# Designing a minibinder against a DUF3574 protein

How does a small protein grip a greasy patch surrounded by charges? That is the problem posed by this helical site on a DUF3574 domain-containing protein from Gammaproteobacteria, where methionine and leucine side chains lie among lysines, arginines and acidic residues. Covering nonpolar surface is generally favorable, but any polar group that loses its water along the way needs compensation.

Target sequence: MVVKFANRLILLTLLLSTSHAYADEVYRLRLFFGLSLPGGGGVSLEQWQAFQNDEIVKAFDGFNVVDSIGYYKGKPERSKVVTVIVDEQGVEKAKMLASLYARRFGQDSVMLVKVPVAEWDFIGPDYKSATHEQ

Starting minibinder, 94 residues: SNDNYKLPEKDLKKIIDELRAKYKKYKKEGLSKEEAKEKLTKFLDEAYEEYGKEKISKAEFFKQAFAYLIENPGESGDDDFLGTVIFDLFLKNS

Predicted starting complex, target first:
């Protein structure tokens, strides 16, 4: 009953609004994948590429990966930082992916930073300013 | 379906216990990881039909199974592979 009432209210609001209503929250996530192994040595480039290509690529349509050096308790650790822009479902995917990585490579954790994004877009070569549109 | 519904812990335990037992059996039979994944995927689809259908979505079922596996560790090498199998099913159904 509450769901049906809420759906009617949401639909009515959308039909009566002249503004562009948004349905879902969008977030920028950063996942910090440490490359140190607990027994010594590191996650090899081949191992990282396998995880990236087998799991990250399947989970997200687009993402960025950068190399980083993080410090924890005074010690440096090489890491891969994955940045993705997603809705709440994508946040769940990212958390499960982080847990899978931590288990696969014996990590205590993977740091995830979630920041709300007001908007994002892909800007093409034909940008037009609203104040300069003919 | 009702994605707020939580499967009983006993049902998740039964599913995960059987998943682990099947993988151990397939390894003993000499199956490759690819062959084992195919069979384990079929088992997990059937488990959804038995325990989760009409109660939660398929994606939510695999999410709960994944969470149980992580929270209740077994053989660490096996659980890494099994976690991958469940996660891939979650992605396919999300």
């Amino acid at each position: 009953m509450v769901v049906k009432f809420a759906n009617r209210l949401i639909l009515l609001t959308l039909l009566l609004s002249t503004s562009h209503a948004y349905a879902d929250e969008v977030y920028r996530l950063r996942l910090f994948f440490g490359l140190s192994l607990p027994g010594g040595g590191g996650v090899s480039l081949e191992q990282w590429q396998a995880f990236q290509n087998d799991e990250i690529v399947k989970a997200f349509d687009g993402f960025n990966v950068v190399d980083s050096i993080g410090y924890y308790k005074g010690k440096p650790e090489r890491s891969k930082v994955v940045t993705v822009i997603v809705d709440e479902q994508g946040v769940e995917k990212a958390k499960m992916l982080a847990s899978l990585y931590a288990r696969r490579f014996g990590q205590d954790s993977v740091m995830l930073v979630k920041v709300p994004v007001a908007e994002w877009d892909f800007i093409g070569p034909d940008y037009k300013s609203a104040t300069h549109e003919q | 379906s009702n994605d707020n519904y939580k499967l009983p812990e006993k049902d998740l335990k039964k599913i995960i216990d059987e998943l682990r037992a099947k993988y151990k059996k397939y390894k003993k039979e000499g199956l490759s990881k690819e062959e084992a994944k195919e069979k384990l995927t079929k088992f997990l689809d059937e488990a959804y039909e038995e325990y989760g259908k009409e109660k939660i979505s398929k994606a939510e079922f695999f999410k709960q199974a994944f969470a149980y596996l992580i929270e209740n560790p077994g053989e660490s090498g096996d659980d890494d592979f099994l976690g991958t199998v469940i996660f891939d099913l979650f992605l396919k159904n999300s």

All structures and binding outcomes here are computational estimates, and none has been measured. At each step, a script makes one or more substitutions in the working design, the best binder so far, and the variant is compared with it. Residues belong to the binder unless identified as the target's.

Step 1. Problem: What does glycine in place of Lys53, in a loop, do? Solution: Predicted affinity is about the same. Neither residue keeps a lasting contact with the target, and the working design retains lysine.

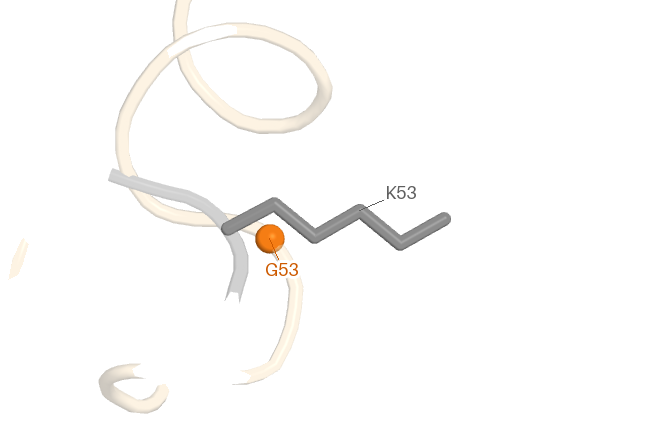
Glycine in place of Lys53, with no target residue near enough to draw; close-ups show old side chains in gray, new ones in orange and target residues in blue. Here and below, any dashes link polar atoms that lie close in one sampled model; the text counts only contacts that most of the models share.

Step 2. Problem: How does alanine in place of Asp80, on helix 4, fare? Solution: It is predicted to improve binding and is kept. Aspartate lies against target Arg104 and forms a salt bridge with it, whereas alanine rests on target Arg103. The salt bridge may not repay the cost of drawing a carboxylate partly out of water, a cost that a methyl group avoids.

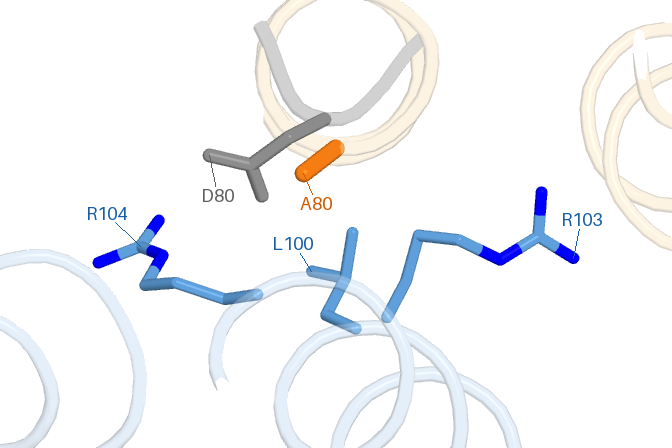
Alanine in place of Asp80, with target Leu100, Arg103 and Arg104.

Step 3. Problem: What follows from glutamate in place of Ala59, on helix 3? Solution: The variant ranks worse and is dropped. Alanine has no steady partner on the target, and the variant cannot be placed reliably, so the contacts leave this loss unexplained.

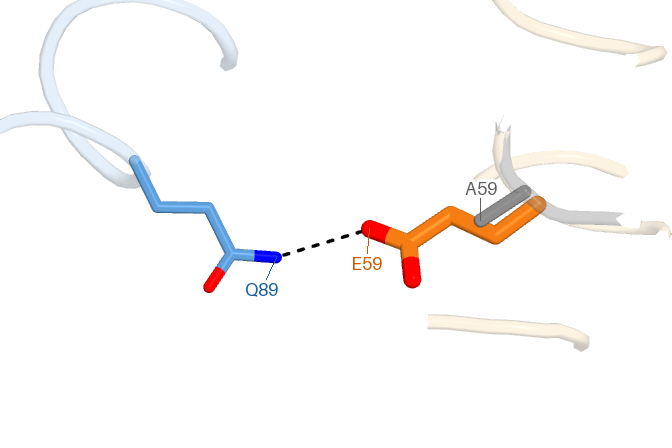
Glutamate in place of binder Ala59, with target Gln89.

Step 4. Problem: What about arginine in place of Ile70, on helix 3, with methionine in place of Phe87, on helix 4? Solution: Predicted affinity is far lower, and neither is kept. Ile70 hydrogen-bonds through its backbone to target Arg103, while Phe87 covers target Met96, Leu97 and Leu100. The variant has no dependable bound structure. Repulsion between arginines or loss of the ring could be responsible, but the two cannot be separated.

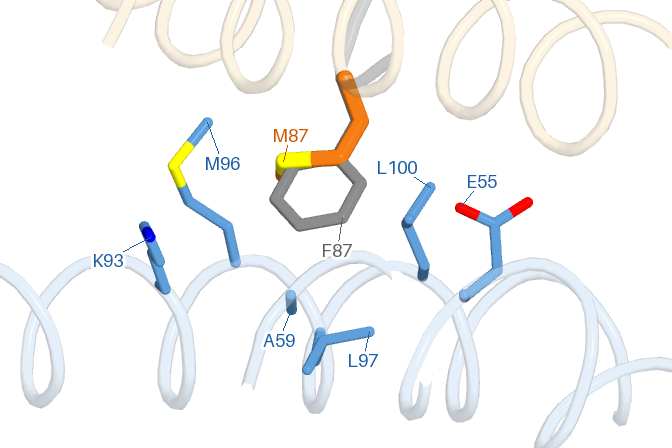
Methionine in place of Phe87, overlaid on the earlier pose, with target Met96, Leu97 and Leu100.

Step 5. Problem: How does tyrosine in place of Phe90, on helix 4, compare? Solution: It ranks far worse, so phenylalanine stays. The original ring sits against target Met96, while the variant's position is uncertain. An added hydroxyl may be awkward to accommodate at this nonpolar contact.

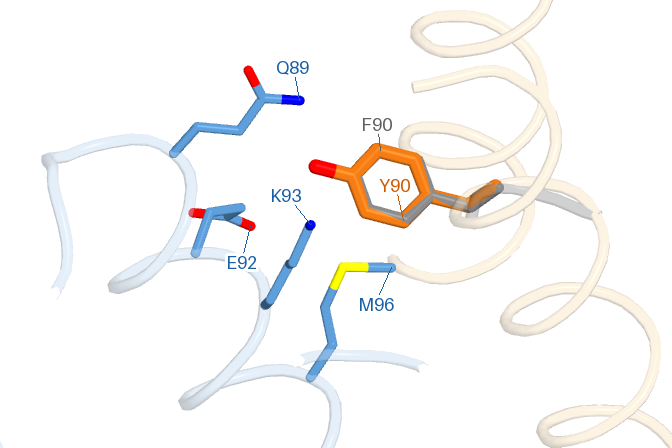
Tyrosine in place of Phe90, overlaid on the earlier pose, with target Glu92, Lys93 and Met96.

Step 6. Problem: And aspartate in place of Phe90? Solution: This is predicted to weaken binding greatly and is discarded. No convincing complex emerges. A short, charged side chain is presumably a poor substitute for a broad ring against target Met96.

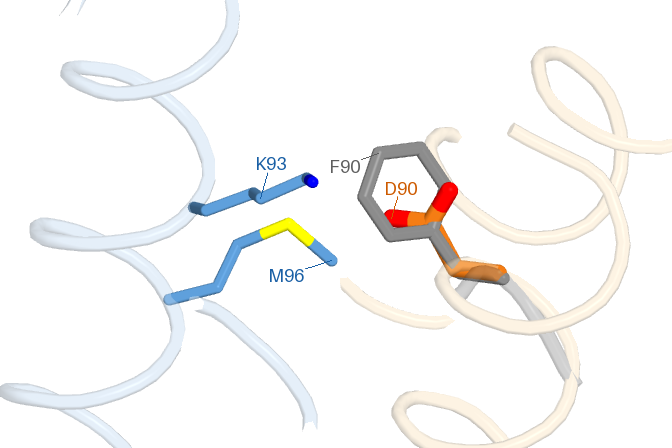
Aspartate in place of Phe90, overlaid on the earlier pose, with target Lys93 and Met96.

Step 7. Problem: What happens with serine in place of Ala80 and phenylalanine in place of Leu91, both on helix 4? Solution: The pair ranks far worse and is set aside. Ala80 meets target Arg103, and Leu91 nestles among target Lys58, Ala59 and Lys93. How the variant would sit is unclear. The ring may be too bulky, or serine too polar, but neither is tested alone.

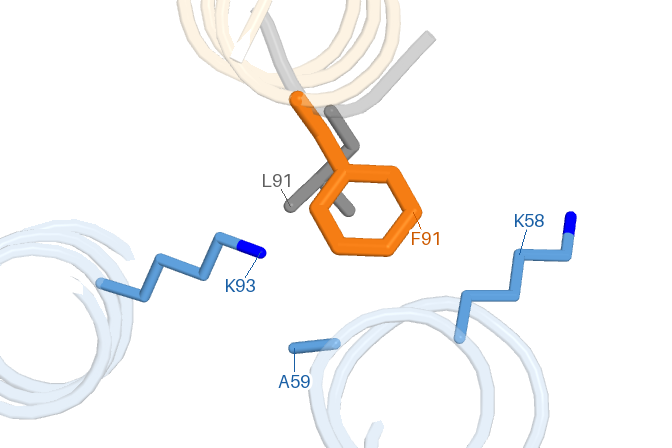
Phenylalanine in place of Leu91, with target Lys58, Ala59 and Lys93.

Step 8. Problem: What is the effect of alanine in place of Gly83, on helix 4? Solution: Predicted affinity is higher, and Ala83 joins the working design. Both residues only graze target Leu100, so the contacts do not explain the gain. Alanine favors a helix more than glycine does and may steady this part of the binding face.

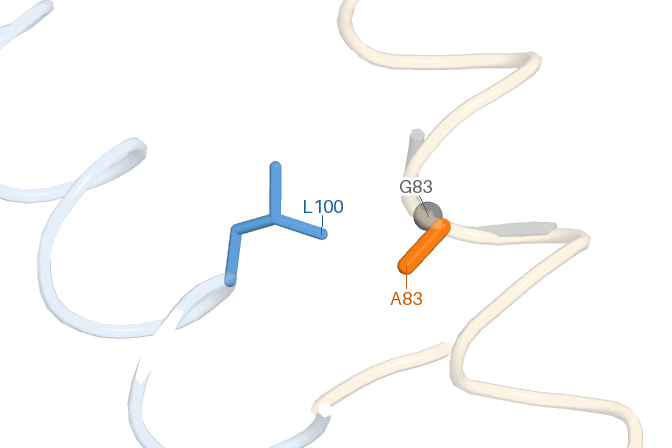
Alanine in place of Gly83, with target Leu100.

Step 9. Problem: With Ala83 present, how does glutamate in place of Ala59 fare? Solution: It ranks about the same and is not adopted. Neither side chain engages the target consistently. The contrast with step 3 suggests that a substitution's effect can depend on the surrounding sequence.

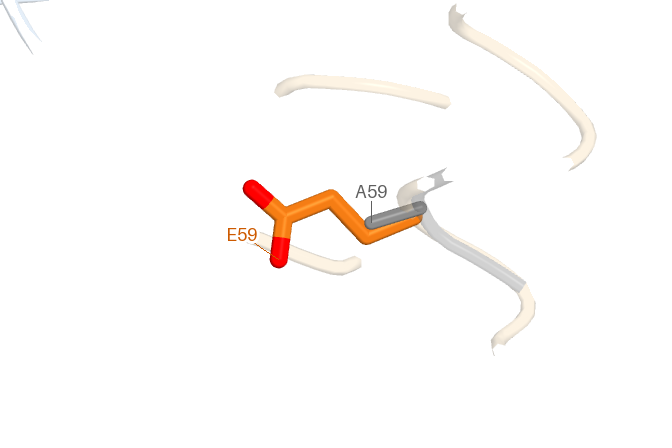
Glutamate in place of binder Ala59, with no target residue close enough to show.

Step 10. Problem: What comes of phenylalanine in place of Lys63, on helix 3, with tyrosine in place of Phe87? Solution: Together they are predicted to impair binding severely, and both are dropped. Lys63 lies along target Glu92 and Met96, forming a salt bridge with the glutamate, while Phe87 contacts target Glu55, Met96, Leu97 and Leu100. The variant finds no reliable placement. Losing the charge pair, burying a hydroxyl, or both could account for this.

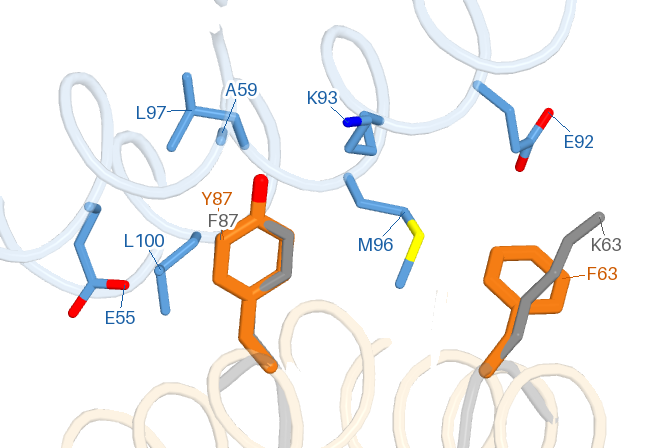
Phenylalanine in place of Lys63 and tyrosine in place of Phe87, overlaid on the earlier pose, with target Glu92, Met96, Leu97 and Leu100.

Step 11. Problem: What does tyrosine in place of Phe90 do alongside Ala83? Solution: It ranks worse, though less sharply than in step 5, and is not kept. This time tyrosine rests on target Met96 just as phenylalanine does. Because that contact survives, the penalty plausibly comes from the hydroxyl itself.

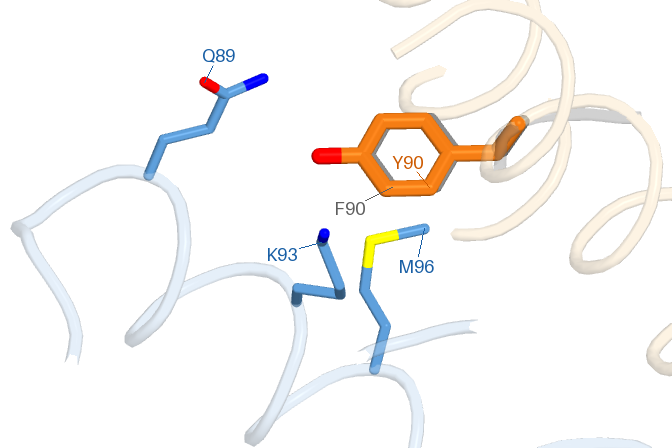
Tyrosine in place of Phe90, with target Gln89, Lys93 and Met96.

Step 12. Problem: How about isoleucine in place of Phe66, on helix 3, with tyrosine in place of Pro73, in a loop? Solution: Predicted affinity is much lower, so the working design stands. Phe66 spans target Met96, Ser99 and Leu100, whereas Pro73 just brushes target Arg103. Losing the Phe66 ring is a plausible cause, but the variant's binding geometry is unresolved and the loop change may contribute.

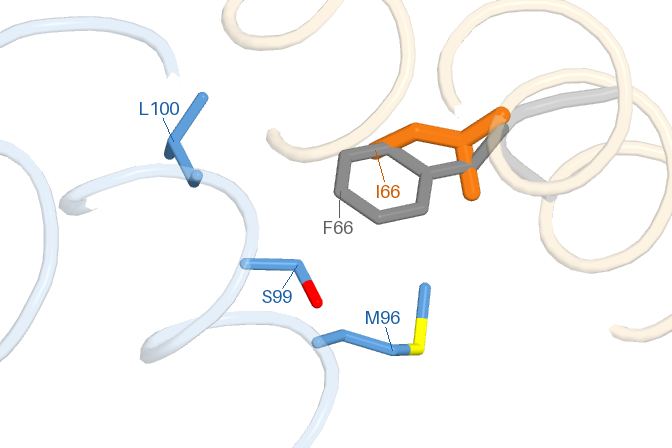
Isoleucine in place of Phe66, overlaid on the earlier pose, with target Met96, Ser99 and Leu100.

Step 13. Problem: What does glycine in place of Pro73 do? Solution: Predicted binding is essentially unchanged, and proline stays. Either residue makes only glancing contact with target Arg103. Neighboring Gly74 gains a backbone hydrogen bond to that arginine, but a more flexible loop may offset the benefit.

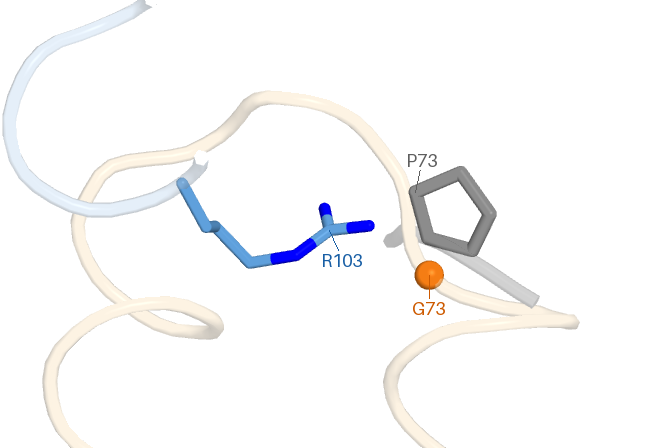
Glycine in place of Pro73, with target Arg103.

Step 14. Problem: What happens with glycine in place of Lys53 and glutamine in place of Ile70? Solution: The pair is predicted to strengthen binding greatly, and both are carried forward. Position 53 still has no lasting target contact. Gln70 keeps the backbone hydrogen bond to target Arg103, and its side chain adds hydrogen bonds to target Arg103 and to the backbone and side chain of target Ser99. An amide can both donate and accept such bonds, which isoleucine's side chain cannot. Glutamine is the likely source of the gain, since Gly53 alone makes little difference in step 1, albeit in an earlier design.

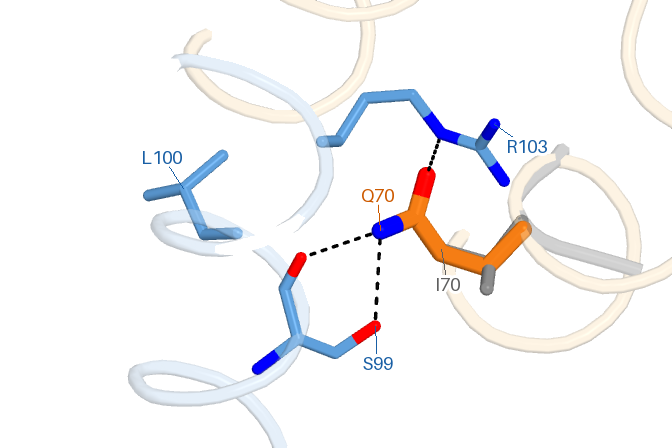
Glutamine in place of Ile70, with target Ser99, Leu100 and Arg103.

Step 15. Problem: How does lysine in place of Phe90 compare? Solution: It ranks far worse and is discarded. Phe90 now lies against target Lys93 as well as Met96, and the variant yields no trustworthy complex. Lysine probably sacrifices the ring's packing while bringing positive charges together.

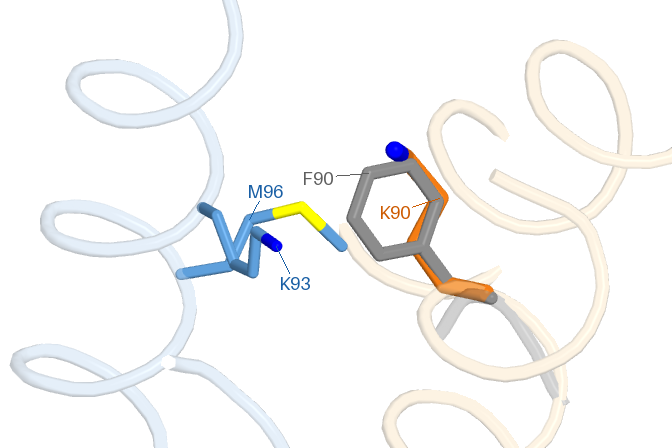
Lysine in place of Phe90, overlaid on the earlier pose, with target Lys93 and Met96.

Step 16. Problem: What about arginine in place of Lys63 with tyrosine in place of Phe66? Solution: Predicted affinity is lower, and neither is adopted. Arginine preserves the packing against target Glu92 and Met96, along with the salt bridge. Tyrosine still lies on target Met96 and Leu100, adds hydrogen bonds to their backbones, and trades packing on target Ser99 for a hydrogen bond. Those bonds may not repay dehydrating the hydroxyl, though arginine could also be the cause.

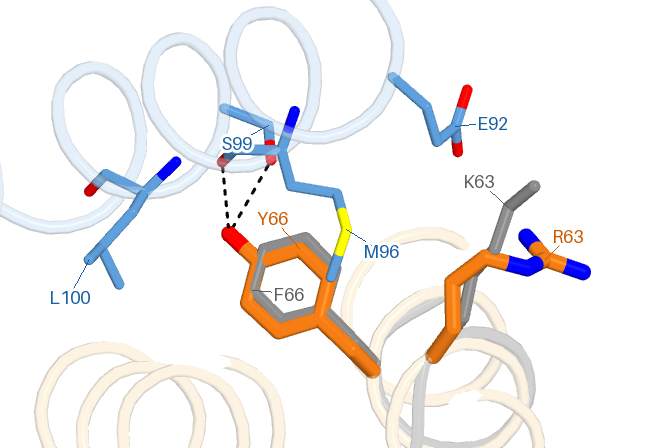
Arginine in place of Lys63 and tyrosine in place of Phe66, with target Glu92, Met96, Ser99 and Leu100.

Step 17. Problem: What is the effect of lysine in place of Asp88, on helix 4? Solution: It is predicted to impair binding severely, so aspartate remains. Asp88 sits near the like-charged target Glu55, yet reversing its charge leaves no credible bound arrangement. That contact does not explain the result, although the nearby target Lys58 might repel a lysine.

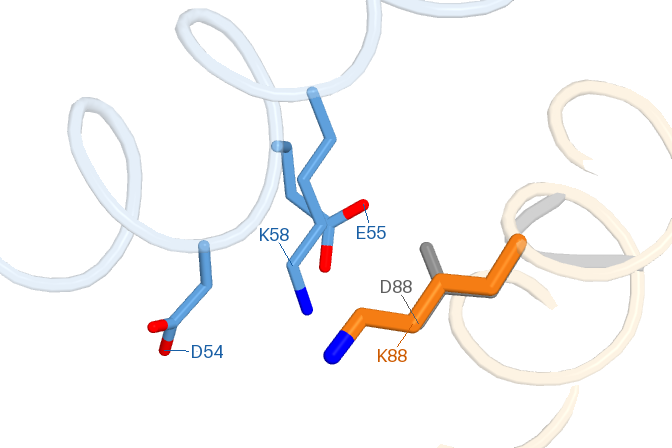
Lysine in place of Asp88, overlaid on the earlier pose, with target Asp54, Glu55 and Lys58.

The best design overall comes from step 14. It carries Gly53, Gln70, Ala80 and Ala83, ranks far better than the start and has a confidently predicted interface.

Final sequence: SNDNYKLPEKDLKKIIDELRAKYKKYKKEGLSKEEAKEKLTKFLDEAYEEYGGEKISKAEFFKQAFAYLQENPGESGDDAFLATVIFDLFLKNS

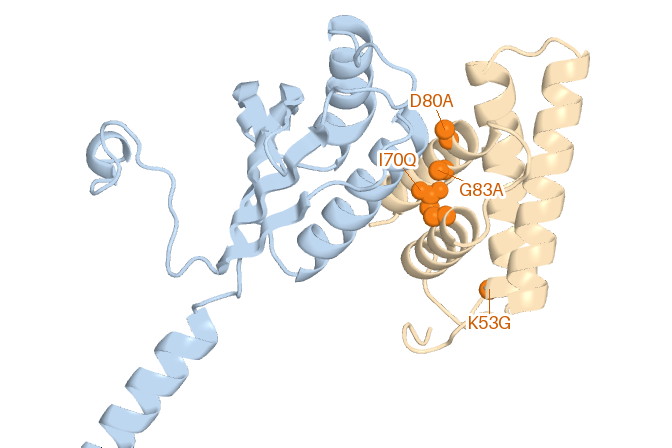
The final complex, with the target in pale blue, the binder in pale orange and side chains that differ from the start as orange spheres.

What does this target want from a binder? The predictions favor a nonpolar center built from helices 3 and 4. Phe66, Phe87 and Phe90 gather around target Met96, with Leu91 beside target Ala59. At the rim, they favor Lys63 paired with target Glu92 and a glutamine at position 70 that hydrogen-bonds to target Ser99 and Arg103. Thr84 hydrogen-bonds to target Arg104, though no alternative is tried there. Small, helix-friendly alanines suit positions 80 and 83.

The predictions disfavor a charge or hydroxyl at position 90 and lysine at position 88. Replacing Lys63, Phe66, Phe87 or Leu91 also looks risky, although that evidence comes only from paired substitutions. Overall, they favor keeping the central rings nonpolar and placing hydrogen bonds at the edge, without assuming that every salt bridge or added hydrogen bond helps.